The target is a C40 family peptidase from Mycobacteroides abscessus, possibly a single domain of it.

Target sequence: GFSLPNFGSLINAGRTNRTNATPTGDNRLRQAPMGSGGSAAAQQAVRAAMTKLGKPYVWGGTGPNGFDCSGLIQWSYAQAGVTIGRDTRAQLSGGMDVAPGDVTGGDAIFPKNSWGRDGKPGPAHVLMAISPTQCIEASTEGVPIKISPMPSSFVARRFVA

Starting binder sequence: QTYIYAYLSEDEKKEKGRLLLFKFEGDLFIIVFIKNGDYMMWQTDNEKYALKMFKEMLKEIKR

This is the structural model for those sequences.
């Protein structure tokens, strides 16, 4: 279970009229969809990854207190009882192909502009999708784990059906 | 892309949770609350409202 502080009262108090006929750009927070696509294990991996927002990038890191890009994905799936590869290449080869239009929460996202970036064949970077438009990632040294937009061009993989 | 987040002390983070605010291009703002291995996430396109609510949510967390 998860108990919220009294945010509902705060969020509702910011509304001035129940008609909600007010113009766009209104004074509301909209609850973002939780990762409703994908299996229970994928949803659990997303939840685990999201708890690490703000933690440091650590080259070679596999958690729980610092991660590199593929280490975050691997650690997150381990919390869901799913074993996946350690690095981006193993993760790419170990997953089922997902068309870009079919991406759901938990899918591994390999930006095409990361191919060959470290002088080796294949992707040098990976993110985890949290929705069709947003990902969570450990991006690079000096940048804490963050939410990022879905890359414009990518290969996607799914570890659990 | 930029992000902003407020840290509570380590003791406060364990007992009260963490609250983060992300700012994206195109006036998208996302607030995330993280506690006890779980999270909630909200969004708005109004910067002033996002900052106001972030501040008020921090106060509520600290009660």

All structures here are computed rather than measured, as is every verdict on whether a change strengthens, weakens or maintains binding.

## Trial 1

Q: With the starting binder as the reference, what does Leu20Phe do in strand 2?

A: It is predicted to be beneficial and becomes the reference. Leucine rests against target Leu53, while phenylalanine also reaches Gly54. The broad ring probably covers more of the backbone that glycine leaves exposed.

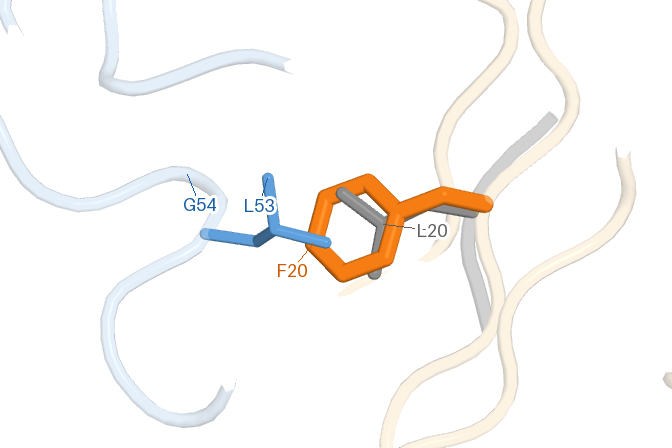
Leu20Phe beside target Leu53 and Gly54, with the old side chain gray, the new one orange and target residues blue. Here and below, any dashes link polar atoms that lie close in one sampled model; the text counts only contacts that most of the models share.

## Trial 2

Q: How do Phe33Tyr, Gln43Glu and Tyr49Ile fare together?

A: They are predicted to be neutral, so the reference stays. Tyr33 keeps phenylalanine's contacts with target Leu4, Pro5 and Phe7. Glu43 leaves target Ala32 but retains the backbone hydrogen bond to Arg30. The smaller Ile49 holds target Arg28 while releasing Asn27 and Leu29. New contacts at the target's N-terminus may compensate.

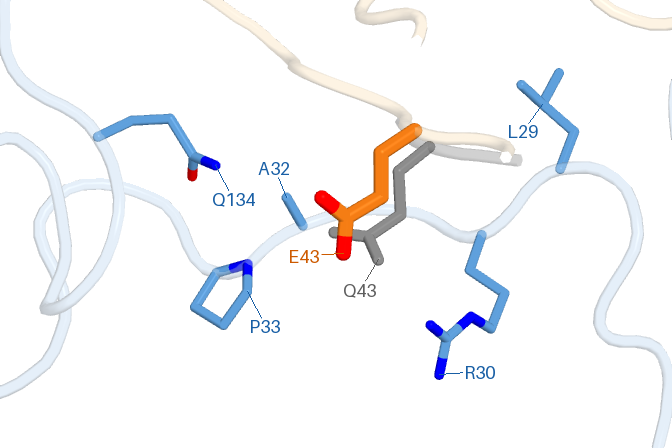
Gln43Glu with target Leu29, Arg30, Ala32, Pro33 and Gln134.

## Trial 3

Q: What follows from Phe20Ser, Phe33Val and Ile61Val?

A: The combination comes out behind in the prediction and is dropped. Ser20 only grazes target Leu53, Val33 keeps target Phe7 but loses Leu4 and Pro5, and Val61 still meets that same Phe7. Lost aromatic surface is a likely cause, though no substitution is isolated.

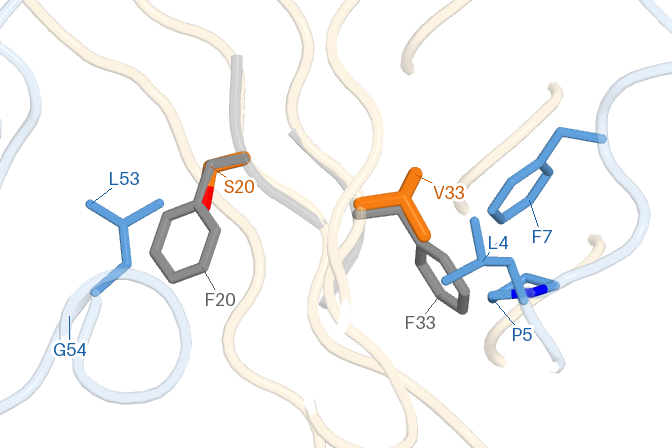
Phe33Val and Phe20Ser with target Leu4, Pro5, Phe7, Leu53 and Gly54.

## Trial 4

Q: What about Val32Phe, in strand 3?

A: It is predicted to be strongly deleterious and is discarded. Valine lies against target Leu53. With phenylalanine, the complex cannot be modelled reliably, so the new contacts are unknown. The ring may simply be too large for the space.

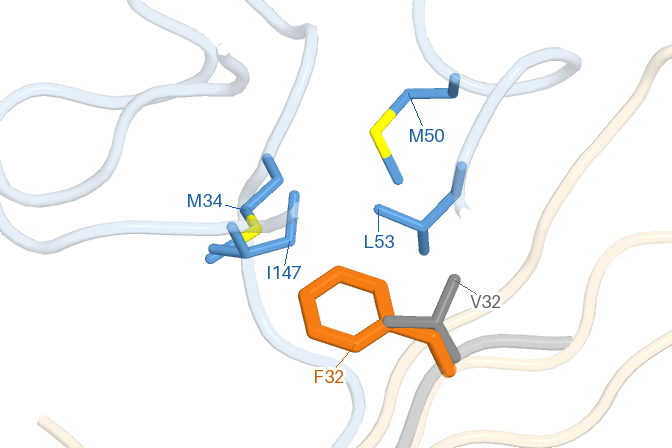
Val32Phe with target Met34, Met50, Leu53 and Ile147.

## Trial 5

Q: How does strand 4 respond to Thr44Trp?

A: The variant falls behind the reference in the prediction. Both side chains touch target Leu29, but threonine's hydrogen bond to the Arg28 backbone disappears. So does the backbone bond between binder Met41 and target Ala32, suggesting that the bulky indole disturbs the strand pairing.

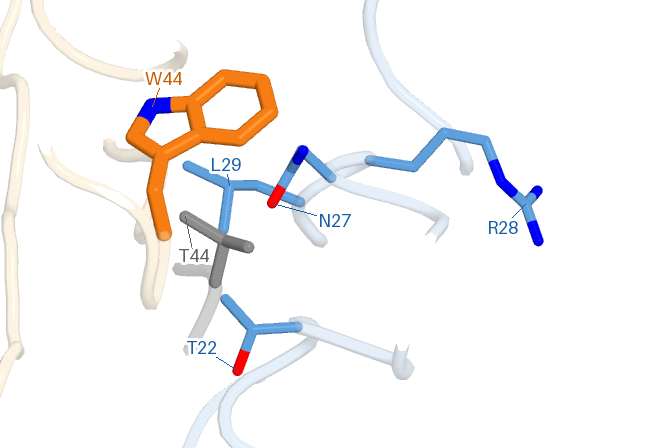
Thr44Trp with target Thr22, Asn27, Arg28 and Leu29.

## Trial 6

Q: What is the effect of Asp38Ser, earlier in that strand?

A: The prediction is neutral, and Asp38 is retained. Aspartate touches target Phe2, whereas the shorter serine has no lasting partner. A carboxylate is a modest match for a hydrophobic ring, so little may be lost.

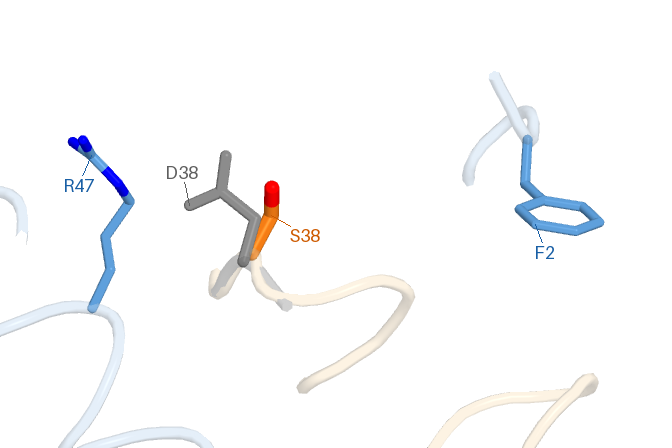
Asp38Ser with target Phe2 and Arg47.

## Trial 7

Q: Where do Arg18Gln, Ile31Val and Asn36Gln leave the design?

A: Behind in the prediction, so none is kept. Arg18 hydrogen-bonds to the backbone of target Thr51 and Leu53, which the shorter glutamine fails to do. Val31 retains only a trace of isoleucine's contact with target Leu29, while Gln36 newly reaches target Phe2. The missing hydrogen bonds are a plausible cause, but are not tested separately.

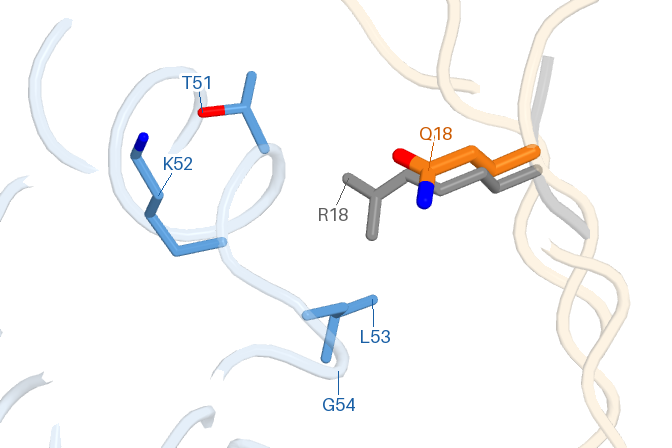
Arg18Gln with target Thr51, Lys52, Leu53 and Gly54.

## Trial 8

Q: What does Glu60Phe do in the binder's helix?

A: It comes out level in the prediction and is not adopted. The ring adds target Pro5 to glutamate's contacts with Phe7 and Leu10, while binder Met40 loses target Phe2. Extra hydrophobic surface here brings no evident net benefit.

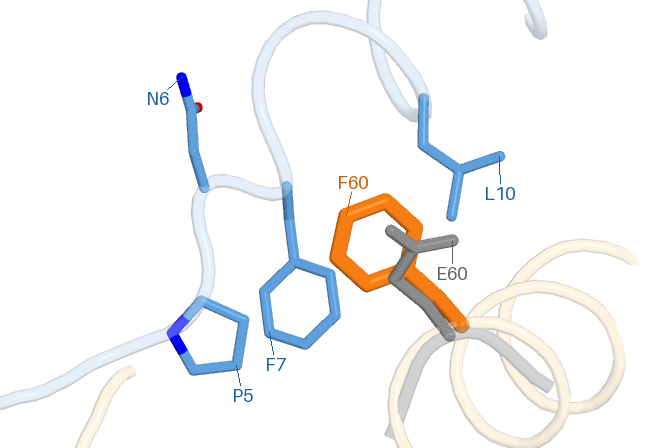
Glu60Phe with target Pro5, Asn6, Phe7 and Leu10.

## Trial 9

Q: And Asn36Ser, in the loop between strands 3 and 4?

A: This is predicted to be neutral, leaving the reference unchanged. Asparagine has no persistent target contact and serine merely brushes target Phe2, so either small polar residue seems to serve.

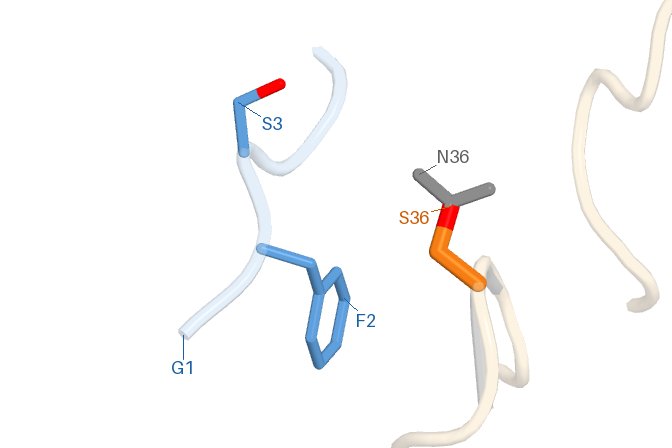
Asn36Ser with target Gly1, Phe2 and Ser3.

## Trial 10

Q: What happens when Glu12Lys reverses a loop charge?

A: Predicted binding is about the same, and Glu12 stays. Neither side chain engages the target consistently, which probably explains why the sign matters little.

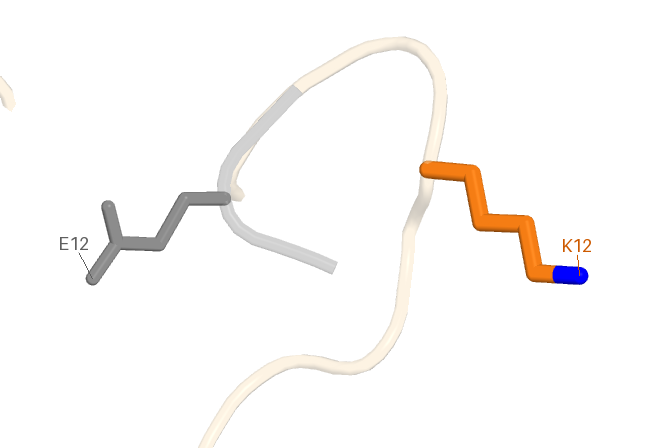
Glu12Lys, with the old binder overlaid on the new pose and no target residue near enough to draw.

## Trial 11

Q: What if Glu12Asp shortens that side chain instead?

A: The reference stands, as the prediction is again neutral. Aspartate keeps the negative charge and, like glutamate, finds no regular partner on the target.

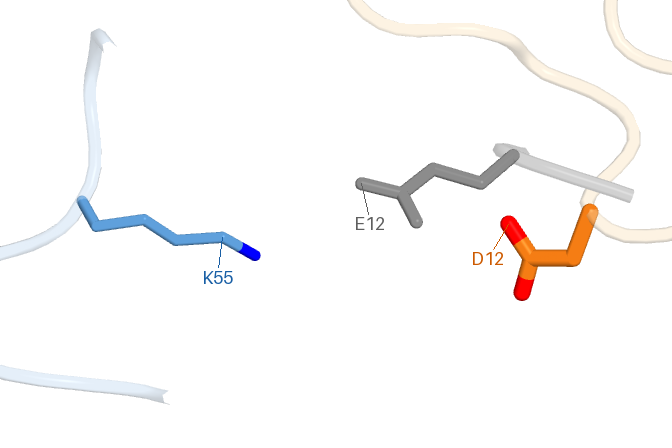
Glu12Asp with target Lys55.

## Trial 12

Q: How does Gly37Asn fare in the loop before strand 4?

A: It draws level in the prediction and is not carried forward. Both residues only skim target Arg47 and Thr51. Asparagine can adopt some of the turn conformations that glycine favors, which may explain the tolerance.

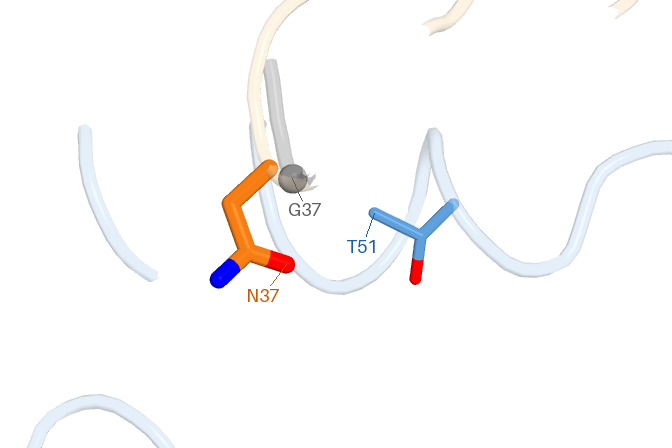
Gly37Asn with target Thr51.

## Trial 13

Q: What comes of Ile30Val, Gln43Met and Tyr49Phe?

A: The set is predicted to be deleterious and is put aside. Val30 nearly loses isoleucine's contact with target Gln134. Met43 preserves the backbone bond to target Arg30 and adds packing against it. Phe49, lacking the hydroxyl, still touches target Asn27, Arg28 and Leu29. These small shifts do not clearly explain the decline.

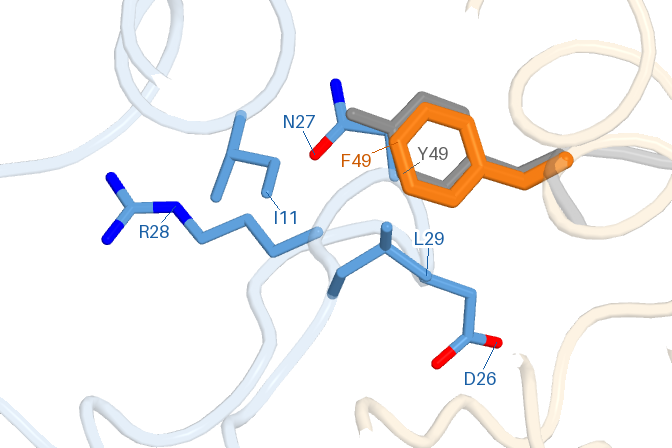
Tyr49Phe with target Ile11, Asp26, Asn27, Arg28 and Leu29.

## Trial 14

Q: What does Phe24Gln do in strand 2?

A: It comes out ahead in the prediction, giving a new reference that also carries Phe20. The ring lies along target Ile147, Ser148 and Pro149. Glutamine keeps only Pro149 of these but hydrogen-bonds to target Gln134. A well-placed amide apparently suits this partly polar patch better than a broad ring.

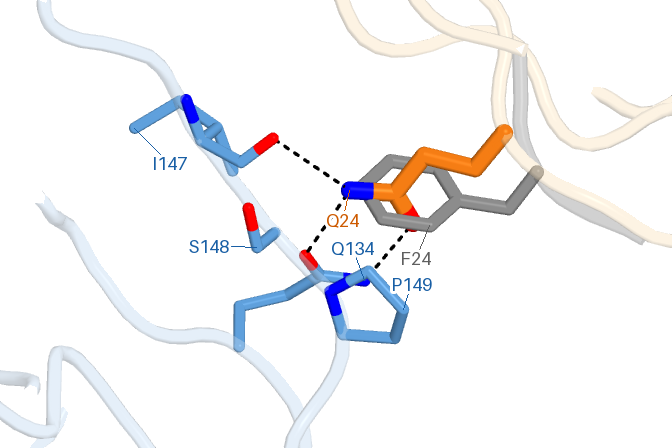
Phe24Gln with target Gln134, Ile147, Ser148 and Pro149.

## Trial 15

Q: How do Phe33Pro, Lys35His and Glu56Asn compare with that reference?

A: Together they are predicted to be deleterious, and none is retained. Pro33 keeps target Phe7 but gives up Leu4 and Pro5. His35 loses lysine's faint contact with target Phe2 and Ser3, and Asn56 loses glutamate's contact with target Leu10. Proline also lacks a backbone NH and may distort strand 3, although its share of the loss is unknown.

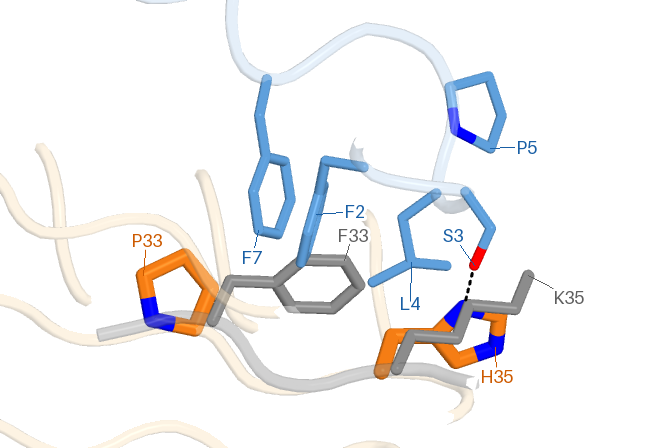
Phe33Pro and Lys35His with target Phe2, Ser3, Leu4, Pro5 and Phe7.

## Trial 16

Q: What is the result of Tyr39Phe, Tyr49Leu and Met53Ser?

A: The group is predicted to be beneficial, and all three enter the reference. Phe39 keeps tyrosine's contacts with target Met34, Val46, Arg47, Met50 and Ile130. Leu49 stays against target Asn27, Arg28 and Leu29 but loses the hydrogen bond to the Asn27 backbone. Ser53 keeps target Leu29 while releasing Leu10 and Ile11.

Contacts are lost overall, so they do not explain the gain. Removing a hydroxyl from the largely hydrophobic site around Phe39 could help, but no substitution can be credited alone.

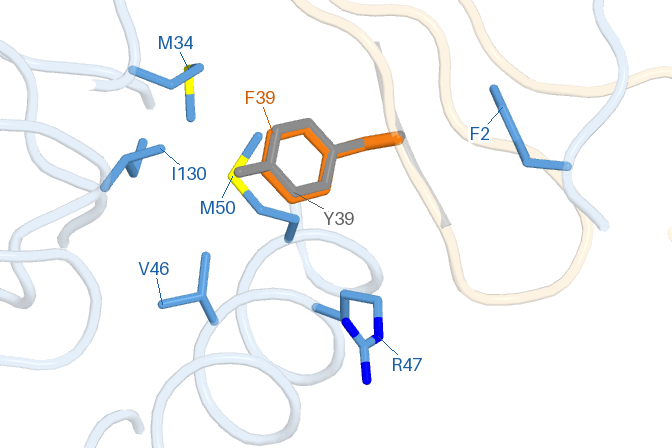
Tyr39Phe with target Phe2, Met34, Val46, Arg47, Met50 and Ile130.

## Trial 17

Q: What does Phe33Tyr do on its own?

A: It is predicted to be neutral, so Phe33 remains. Both rings contact target Phe2, Leu4, Pro5 and Phe7, suggesting that the ring supplies the packing and the hydroxyl is merely tolerated.

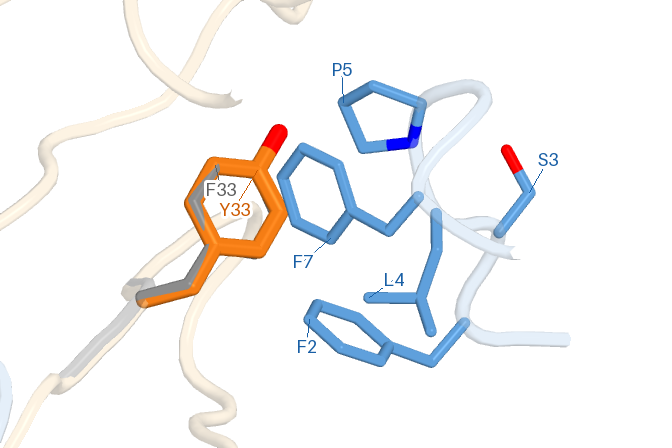
Phe33Tyr with target Phe2, Ser3, Leu4, Pro5 and Phe7.

## The overall design

The best design comes from trial 16 and carries Leu20Phe, Phe24Gln, Tyr39Phe, Tyr49Leu and Met53Ser. It comes out far ahead of the start in the prediction, with a confidently modelled interface.

Final binder sequence: QTYIYAYLSEDEKKEKGRLFLFKQEGDLFIIVFIKNGDFMMWQTDNEKLALKSFKEMLKEIKR

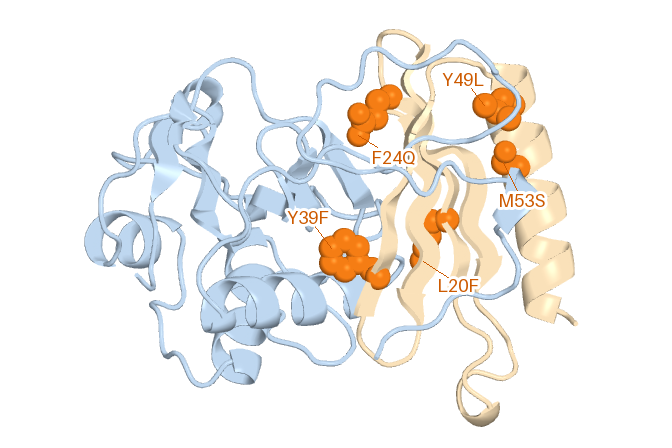
The whole final complex, with the target pale blue, the binder pale orange and side chains that differ from the start as orange spheres.

## What this target wants

The predictions favor a binder strand that pairs, through the backbones of Met41 and Gln43, with target Ala32 and Arg30. Hydrophobic side chains flank it: binder Phe39 meets the patch around target Met50, while binder Phe33, Trp42 and Met57 gather around target Phe7. Near target Leu53, the favored binder residues are an aromatic at 20, a compact valine at 32 and probably Arg18 for backbone hydrogen bonds. Position 24 favors an amide that reaches target Gln134. The binder's Leu49 and Ser53 are supported only jointly with Phe39.

The predictions argue against bulky rings at binder positions 32 and 44 and, less directly, against removing the ring at 33 or shortening Arg18. Positions 12, 36, 37, 38 and 60 tolerate the substitutions tried singly, with no predicted gain.